The site on this archaeal JAB domain-containing protein poses a mixed chemical problem. A binder must satisfy the backbone hydrogen bonds of an exposed strand and cover small nonpolar side chains, all among negatively charged glutamates. The binder here is a 125-residue nanobody, numbered sequentially rather than by an antibody scheme. All structures and outcomes below are computed, and none is measured.

Target sequence: MRRREVVVNRSVIRSILDYAKACHPKEGILLLKGSLSKNRITVNEVEIPPLAVHGFGFSNFPLHMLPLDFSVVGTAHSHPSGVLRPSITDLNKFYGRIMIIAAYPYRSEENVAVFDREGRLIEYEVVSDV

Starting nanobody: QVQLVESGGGSVQAGGSLRLSCAASGKTSDLRAMGWFRQAPGKEREGVAALNLRVAAKYYADSVKGRFTVSLDNAKNTVYLQMNSLKPEDTALYYCAATRDSDWDLSDDGDFDYWGQGTQVTVSA

Co-folded model of the target and the binder:
């Protein structure tokens, strides 16, 4: 079965890393915004979810309470543990088309990876902002 | 301690395709990125495409986006560059490069530690 290409703006990756650092040692949670087409998922923006200020970690985040927004293509969250792969609990909270994880020490793009609903690592293209 | 050997270069008419290969051998487990650079006569060497080997991120120069695809075969320690819709301005000596540096950038060939000898690509009008 053919998988959609995933394209992520470099500014999104930088924003995820910066947000994860600011939240550390707590988990940070972001909504990924962009577009979906037949063959492509584009991620060009991040958004702090409405309930993020209430101190939820990703595993307890109430995804079902988010308003409908077709520009949301997935989620990102951080792992203070440094583990750059989803847990079973993370996969049970999968939302949208992709899950991005940023892992401590949040130093570079090597600390950011993209996963599908089954927890498989997804290839993605990093592009400059338009 | 890393050797890079390119192959697959040649001559093709505009609109054609070529696939370059770069076989890596030696102490490859510490590599953080592999990619492709090119140098046309009288021009500076420029980045074409690269892979972040730890997280499967791909990077392309604007001039090749949509036409070139970089990929990795882990079983063979080989990086490929599939070049489609070739143009005469793609004519250059193409180099495979690799780095152990985590803070590399495709726009800076100085970030790359290991280089192949290059393979010539010639695209005729």
């Amino acid at each position: 079965m053919r998988r959609r290409e995933v394209v992520v703006n470099r500014s999104v990756i930088r924003s995820i890393l910066d947000y994860a650092k600011a939240c550390h040692p707590k988990e940070g949670i972001l909504l990924l915004k962009g577009s979906l087409s037949k063959n492509r998922i584009t991620v060009n923006e991040v958004e702090i979810p409405p309930l993020a200020v209430h101190g939820f970690g990703f595993s307890n985040f109430p995804l079902h309470m988010l308003p409908l927004d077709f520009s949301v293509v997935g989620t990102a969250h951080s792992h203070p543990s440094g583990v750059l792969r989803p847990s079973i609990t993370d996969l049970n909270k999968f939302y949208g088309r992709i899950m991005i994880i940023a892992a401590y020490p949040y130093r570079s793009e090597e600390n950011v990876a993209v996963f599908d609903r089954e927890g498989r690592l997804i290839e993605y293209e990093v592009v400059s902002d338009v | 301690q890393v050797q890079l050997v390119e192959s697959g270069g040649g001559s093709v008419q505009a609109g054609g395709s070529l696939r370059l290969s770069c076989a890596a051998s030696g102490k490859t487990s510490d590599l953080r990125a592999m990619g492709w650079f090119r140098q046309a006569p009288g021009k500076e060497r420029e980045g074409v495409a690269a892979l972040n080997l730890r997280v499967a991120a791909k990077y392309y120069a604007d001039s090749v986006k949509g036409r070139f695809t970089v990929s990795l075969d882990n079983a063979k320690n080989t990086v490929y560059l599939q070049m489609n819709s070739l143009k005469p301005e793609d004519t250059a000596l193409y180099y495979c490069a690799a780095t152990r540096d985590s803070d590399w950038d495709l726009s800076d060939d100085g970030d790359f530690d290991y280089w192949g000898q290059g393979t010539q690509v010639t695209v005729s009008a």

At the start, the nanobody's CDR2 lies along the target strand. The backbone of A56 hydrogen-bonds to that of target Y124, and the backbone of K58 to those of target Y124 and V126. K58 also forms a salt bridge with target E123, while binder R32 and R54 pair with E110 in a target loop. Each round is compared with the baseline, the best design so far.

## Round 1: A56L/D103E

Predicted affinity is higher with A56L/D103E, and the pair enters the baseline. In CDR2, L56 keeps alanine's contacts with target L121 and E123 and its backbone bond to Y124. In CDR3, D103 grazes target S108, whereas E103 has no steady partner. Leucine may bury more nonpolar surface, but the two effects cannot be separated.

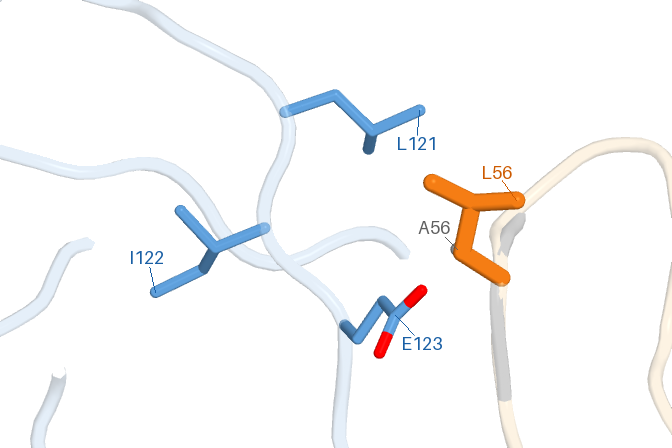
A56L beside target L121, I122 and E123, with the old side chain gray, the new one orange and target residues blue. These views use one predicted model apiece and draw its polar contacts as dashes; the discussion ignores those that don't recur across predictions.

## Round 2: E103P

E103P is predicted to be damaging. Where glutamate has no lasting contact, proline brushes target E109, and binder S102 gains a hydrogen bond to target E110. These gains do not explain the loss, which may reflect a constrained CDR3 backbone. E103 stays.

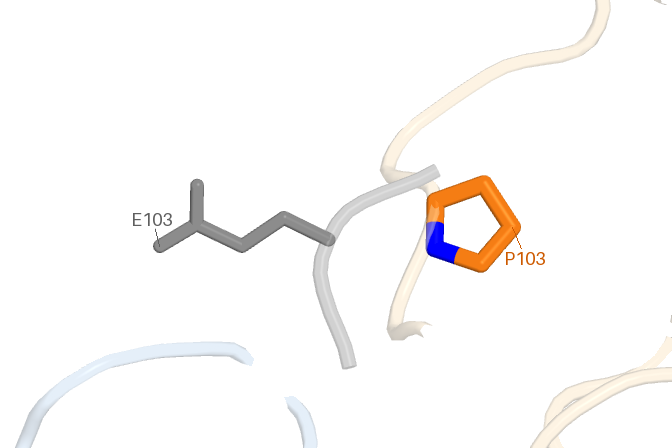
E103P, with the old binder laid onto the new pose and no target residue near enough to draw.

## Round 3: V55D

With V55D, predicted affinity is far lower. The baseline valine in CDR2 rests against target E110, V112 and A113, and the variant cannot be placed reliably on the target. Burying a carboxylate against nonpolar residues and beside a glutamate is probably costly.

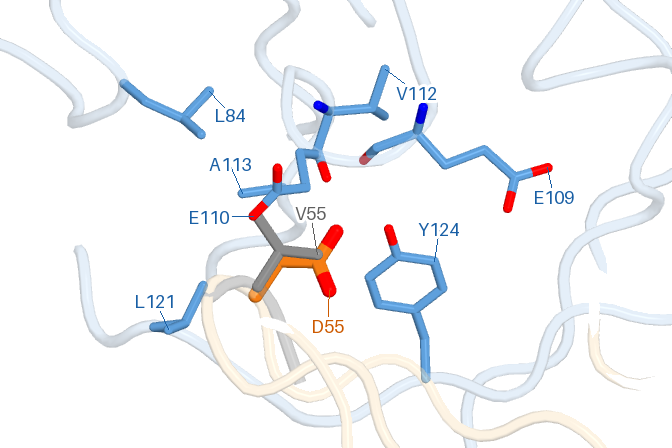
V55D laid onto the earlier design's pose, among target residues including E110, V112 and A113.

## Round 4: Y59P

Y59P lowers predicted affinity. Tyrosine, at the end of CDR2, contacts target R10, E109 and V126 and hydrogen-bonds to E109; proline only skims them. Binder Y60 gains a backbone bond to target V126, binder D62 a hydrogen bond to target S128, and binder K65 a contact with target V127. These apparently do not make up for the tyrosine, which is kept.

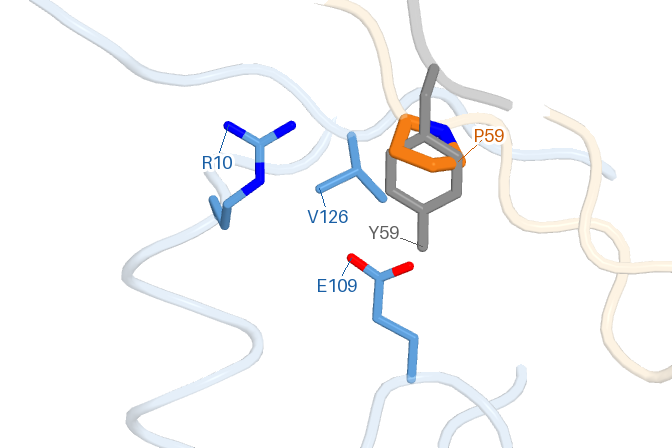
Y59P with target R10, E109 and V126.

## Round 5: A57Y

The replacement A57Y is predicted to be severely damaging. Alanine lies against target Y124, between the CDR2 residues that pair with the target strand. The variant has no dependable modelled complex, suggesting that a ring does not fit there.

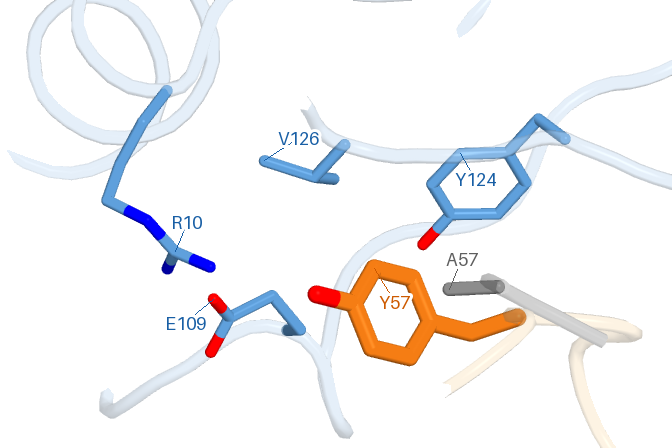
A57Y near target R10, E109, Y124 and V126.

## Round 6: L56G

Predicted affinity is lower for L56G. Glycine preserves the backbone bond to target Y124 but gives up leucine's contacts with target L121 and E123. The side chain therefore seems to matter, though glycine's flexibility may also carry a cost. L56 remains.

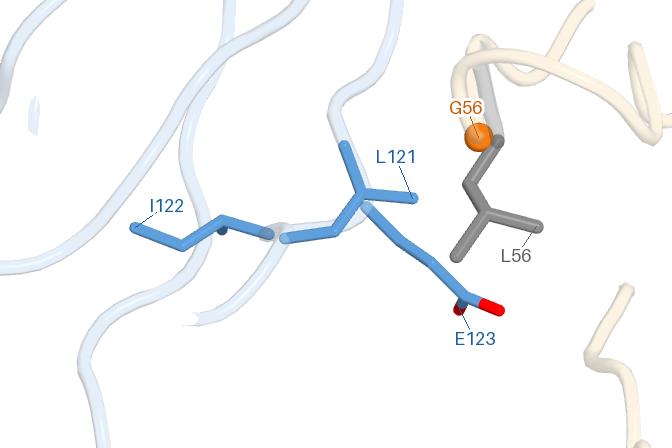
L56G alongside target L121, I122 and E123.

## Round 7: V55Y

V55Y gives much lower predicted affinity. Valine's fit against target E110, V112 and A113 gives way to an uncertain binding arrangement. Tyrosine is uncharged, so bulk is the likelier problem.

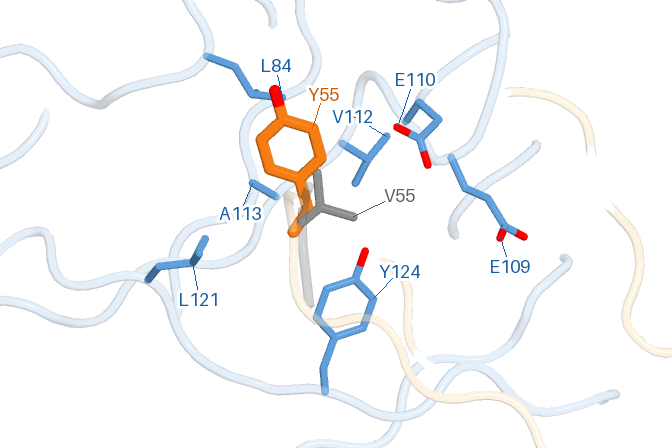
V55Y amid target residues including L84, V112, A113 and Y124.

## Round 8: N52P

N52P is predicted to be highly damaging. Asparagine makes only glancing contact with target E110, yet the variant finds no convincing placement. Proline lacks an amide hydrogen and restricts the backbone, so it may distort CDR2.

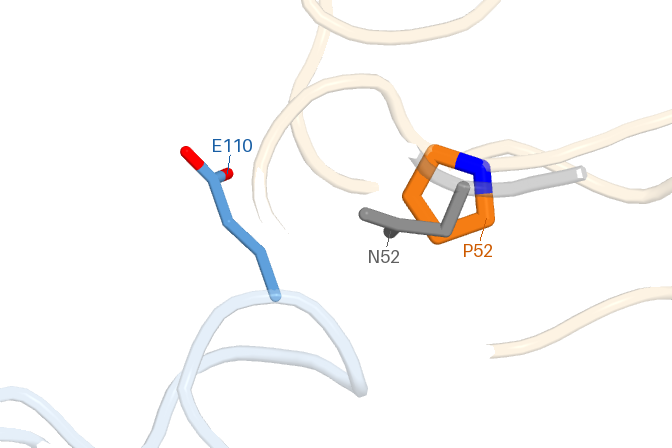
N52P next to target E110.

## Round 9: N52Y

At the same position, N52Y is predicted to be advantageous. Where asparagine hardly reaches target E110, tyrosine lies against both E109 and E110 and hydrogen-bonds to E109. Its ring plausibly covers the glutamates' methylene groups while its hydroxyl suits the polar surroundings. Y52 joins the baseline.

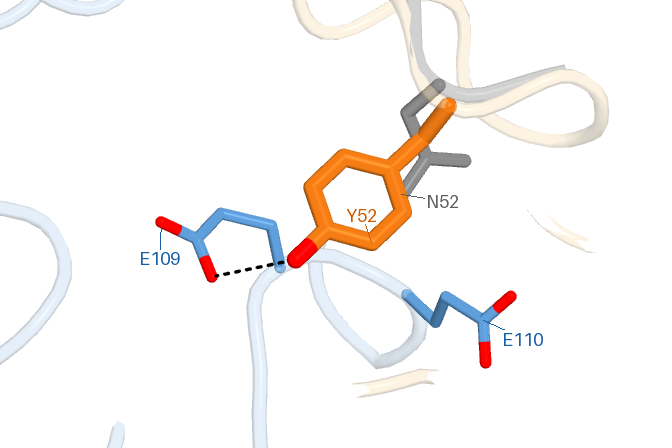
N52Y with target E109 and E110.

## Round 10: V55L

Predicted affinity is far lower after V55L. Valine touches target E110 and V112 in this baseline, while the leucine variant yields no trustworthy complex. Both are nonpolar, so leucine's extra length or different branching is the probable cause.

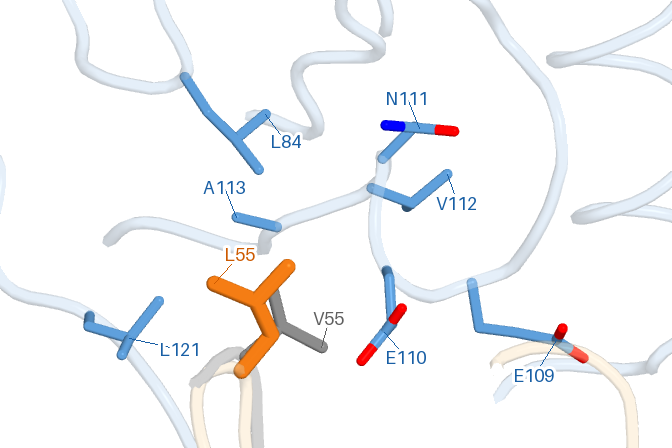
V55L surrounded by target residues including E110, N111, V112 and A113.

## Round 11: Y59D

Y59D is predicted to be damaging. Aspartate forms a salt bridge with target R10 but loses tyrosine's hydrogen bond to target E109 and its contacts with E109 and V126. As with proline, new interactions seem not to replace the phenol ring, and the added charge may repel E109. Y59 stays.

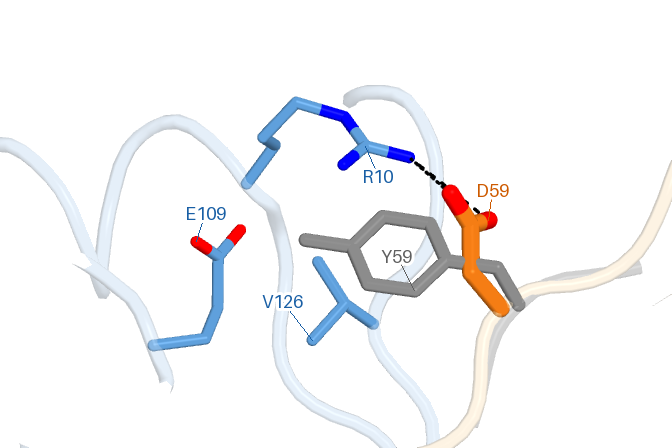
Y59D beside target R10, E109 and V126.

## Round 12: S102G

S102G is predicted to be tolerated, with essentially no change. Serine in CDR3 sits against target E110, whereas glycine lightly brushes target S108 and E110. The serine side chain appears to add little, and the baseline is left as it is.

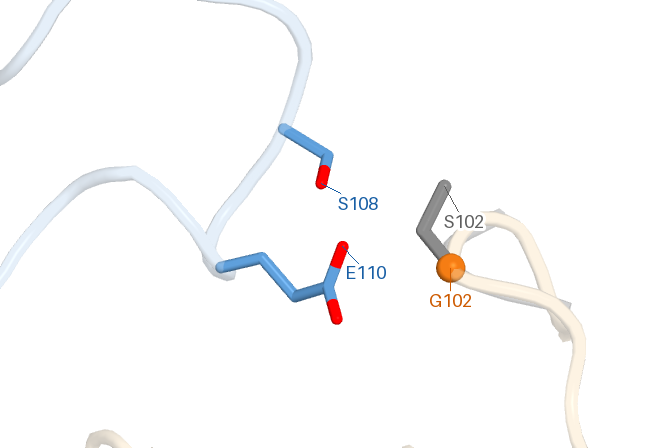
S102G near target S108 and E110.

## Round 13: A57Y

On the baseline carrying Y52, A57Y again gives far lower predicted affinity. Alanine still meets target Y124, and the variant again cannot be positioned with confidence. The change at binder position 52 evidently does not relieve the suspected crowding.

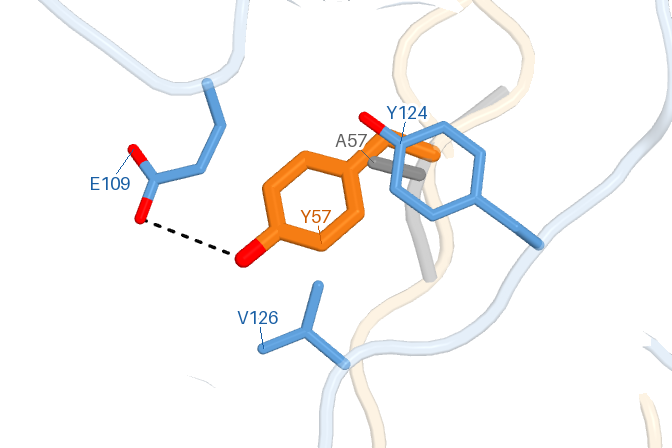
A57Y with target E109, Y124 and V126.

## Round 14: R32K

Predicted affinity is higher with R32K, which is carried forward. In CDR1, lysine keeps arginine's contact and salt bridge with target E110, and binder R54 gains a contact with target L84. The slimmer cation may let its neighbors settle differently, since the contacts at position 32 alone do not explain the gain.

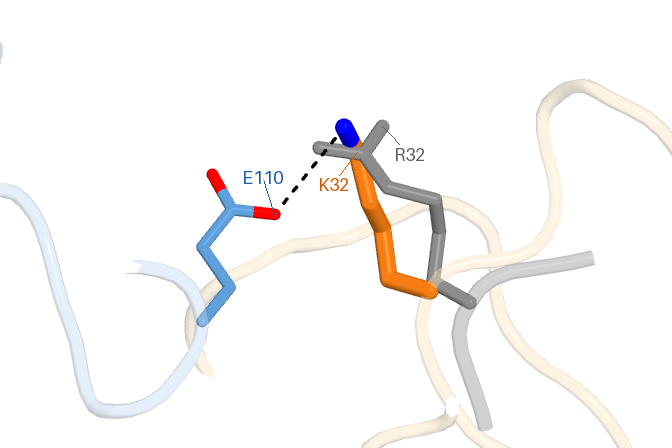
R32K beside target E110.

## Round 15: L56F

L56F is predicted to be strongly damaging. Phenylalanine retains leucine's contacts with target L121 and E123 and the backbone bond to Y124. However, binder R54 loses target L84, and binder V55 loses target A113. The rigid ring may displace the adjoining part of CDR2, and leucine is retained.

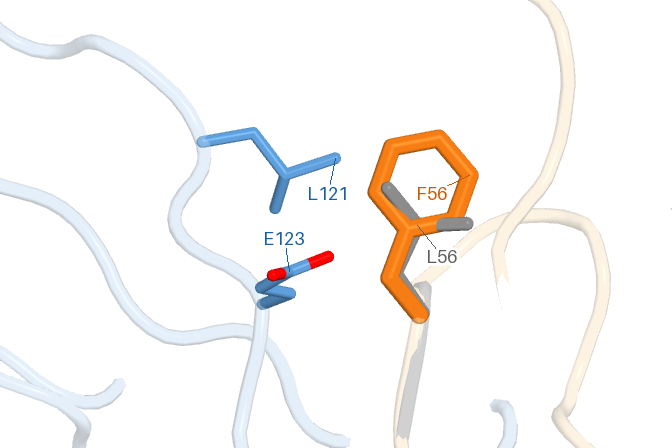
L56F with target L121 and E123.

## Round 16: V55T

V55T is predicted to be advantageous and enters the baseline. Threonine keeps valine's contacts with target E110, V112 and A113 and adds a hydrogen bond to the backbone of target E109. Binder R54 also gains contact with target E110. Unlike aspartate, tyrosine and leucine, threonine shares valine's compact, beta-branched shape, which probably lets it add a polar bond without disturbing the fit.

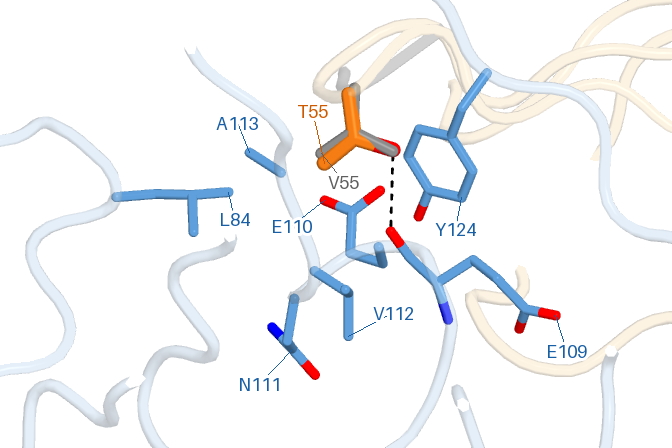
V55T among target residues including E109, E110, V112 and A113.

## The resulting design

The best design carries R32K/N52Y/V55T/A56L/D103E. Its predicted affinity is far higher than that of the start, and its interface is modelled with confidence.

Final nanobody: QVQLVESGGGSVQAGGSLRLSCAASGKTSDLKAMGWFRQAPGKEREGVAALYLRTLAKYYADSVKGRFTVSLDNAKNTVYLQMNSLKPEDTALYYCAATRDSEWDLSDDGDFDYWGQGTQVTVSA

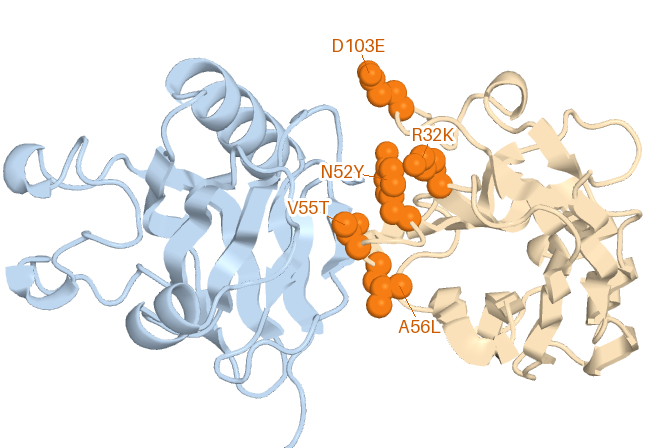
The whole final complex, with the target pale blue, the binder pale orange and side chains that differ from the start as orange spheres.

The predictions favor a binder whose CDR2 pairs with the backbone of target Y124 and V126 through positions 56 and 58. Along this segment they prefer a small beta-branched residue at 55, best of all threonine, a medium aliphatic one at 56 and a small one at 57. Tyrosines at 52 and 59 cover target E109 and nearby residues. Lysines at 32 and 58 answer the charges of target E110 and E123, although position 58 is never varied. The CDR3 side chain at 102 appears to matter little.

The predictions weigh most heavily against charge or extra bulk at binder position 55, aromatic rings at 56 or 57, and proline at 52. They also disfavor glycine at 56, proline at 103, and trading the tyrosine at 59 for proline or aspartate, even when new contacts appear in return.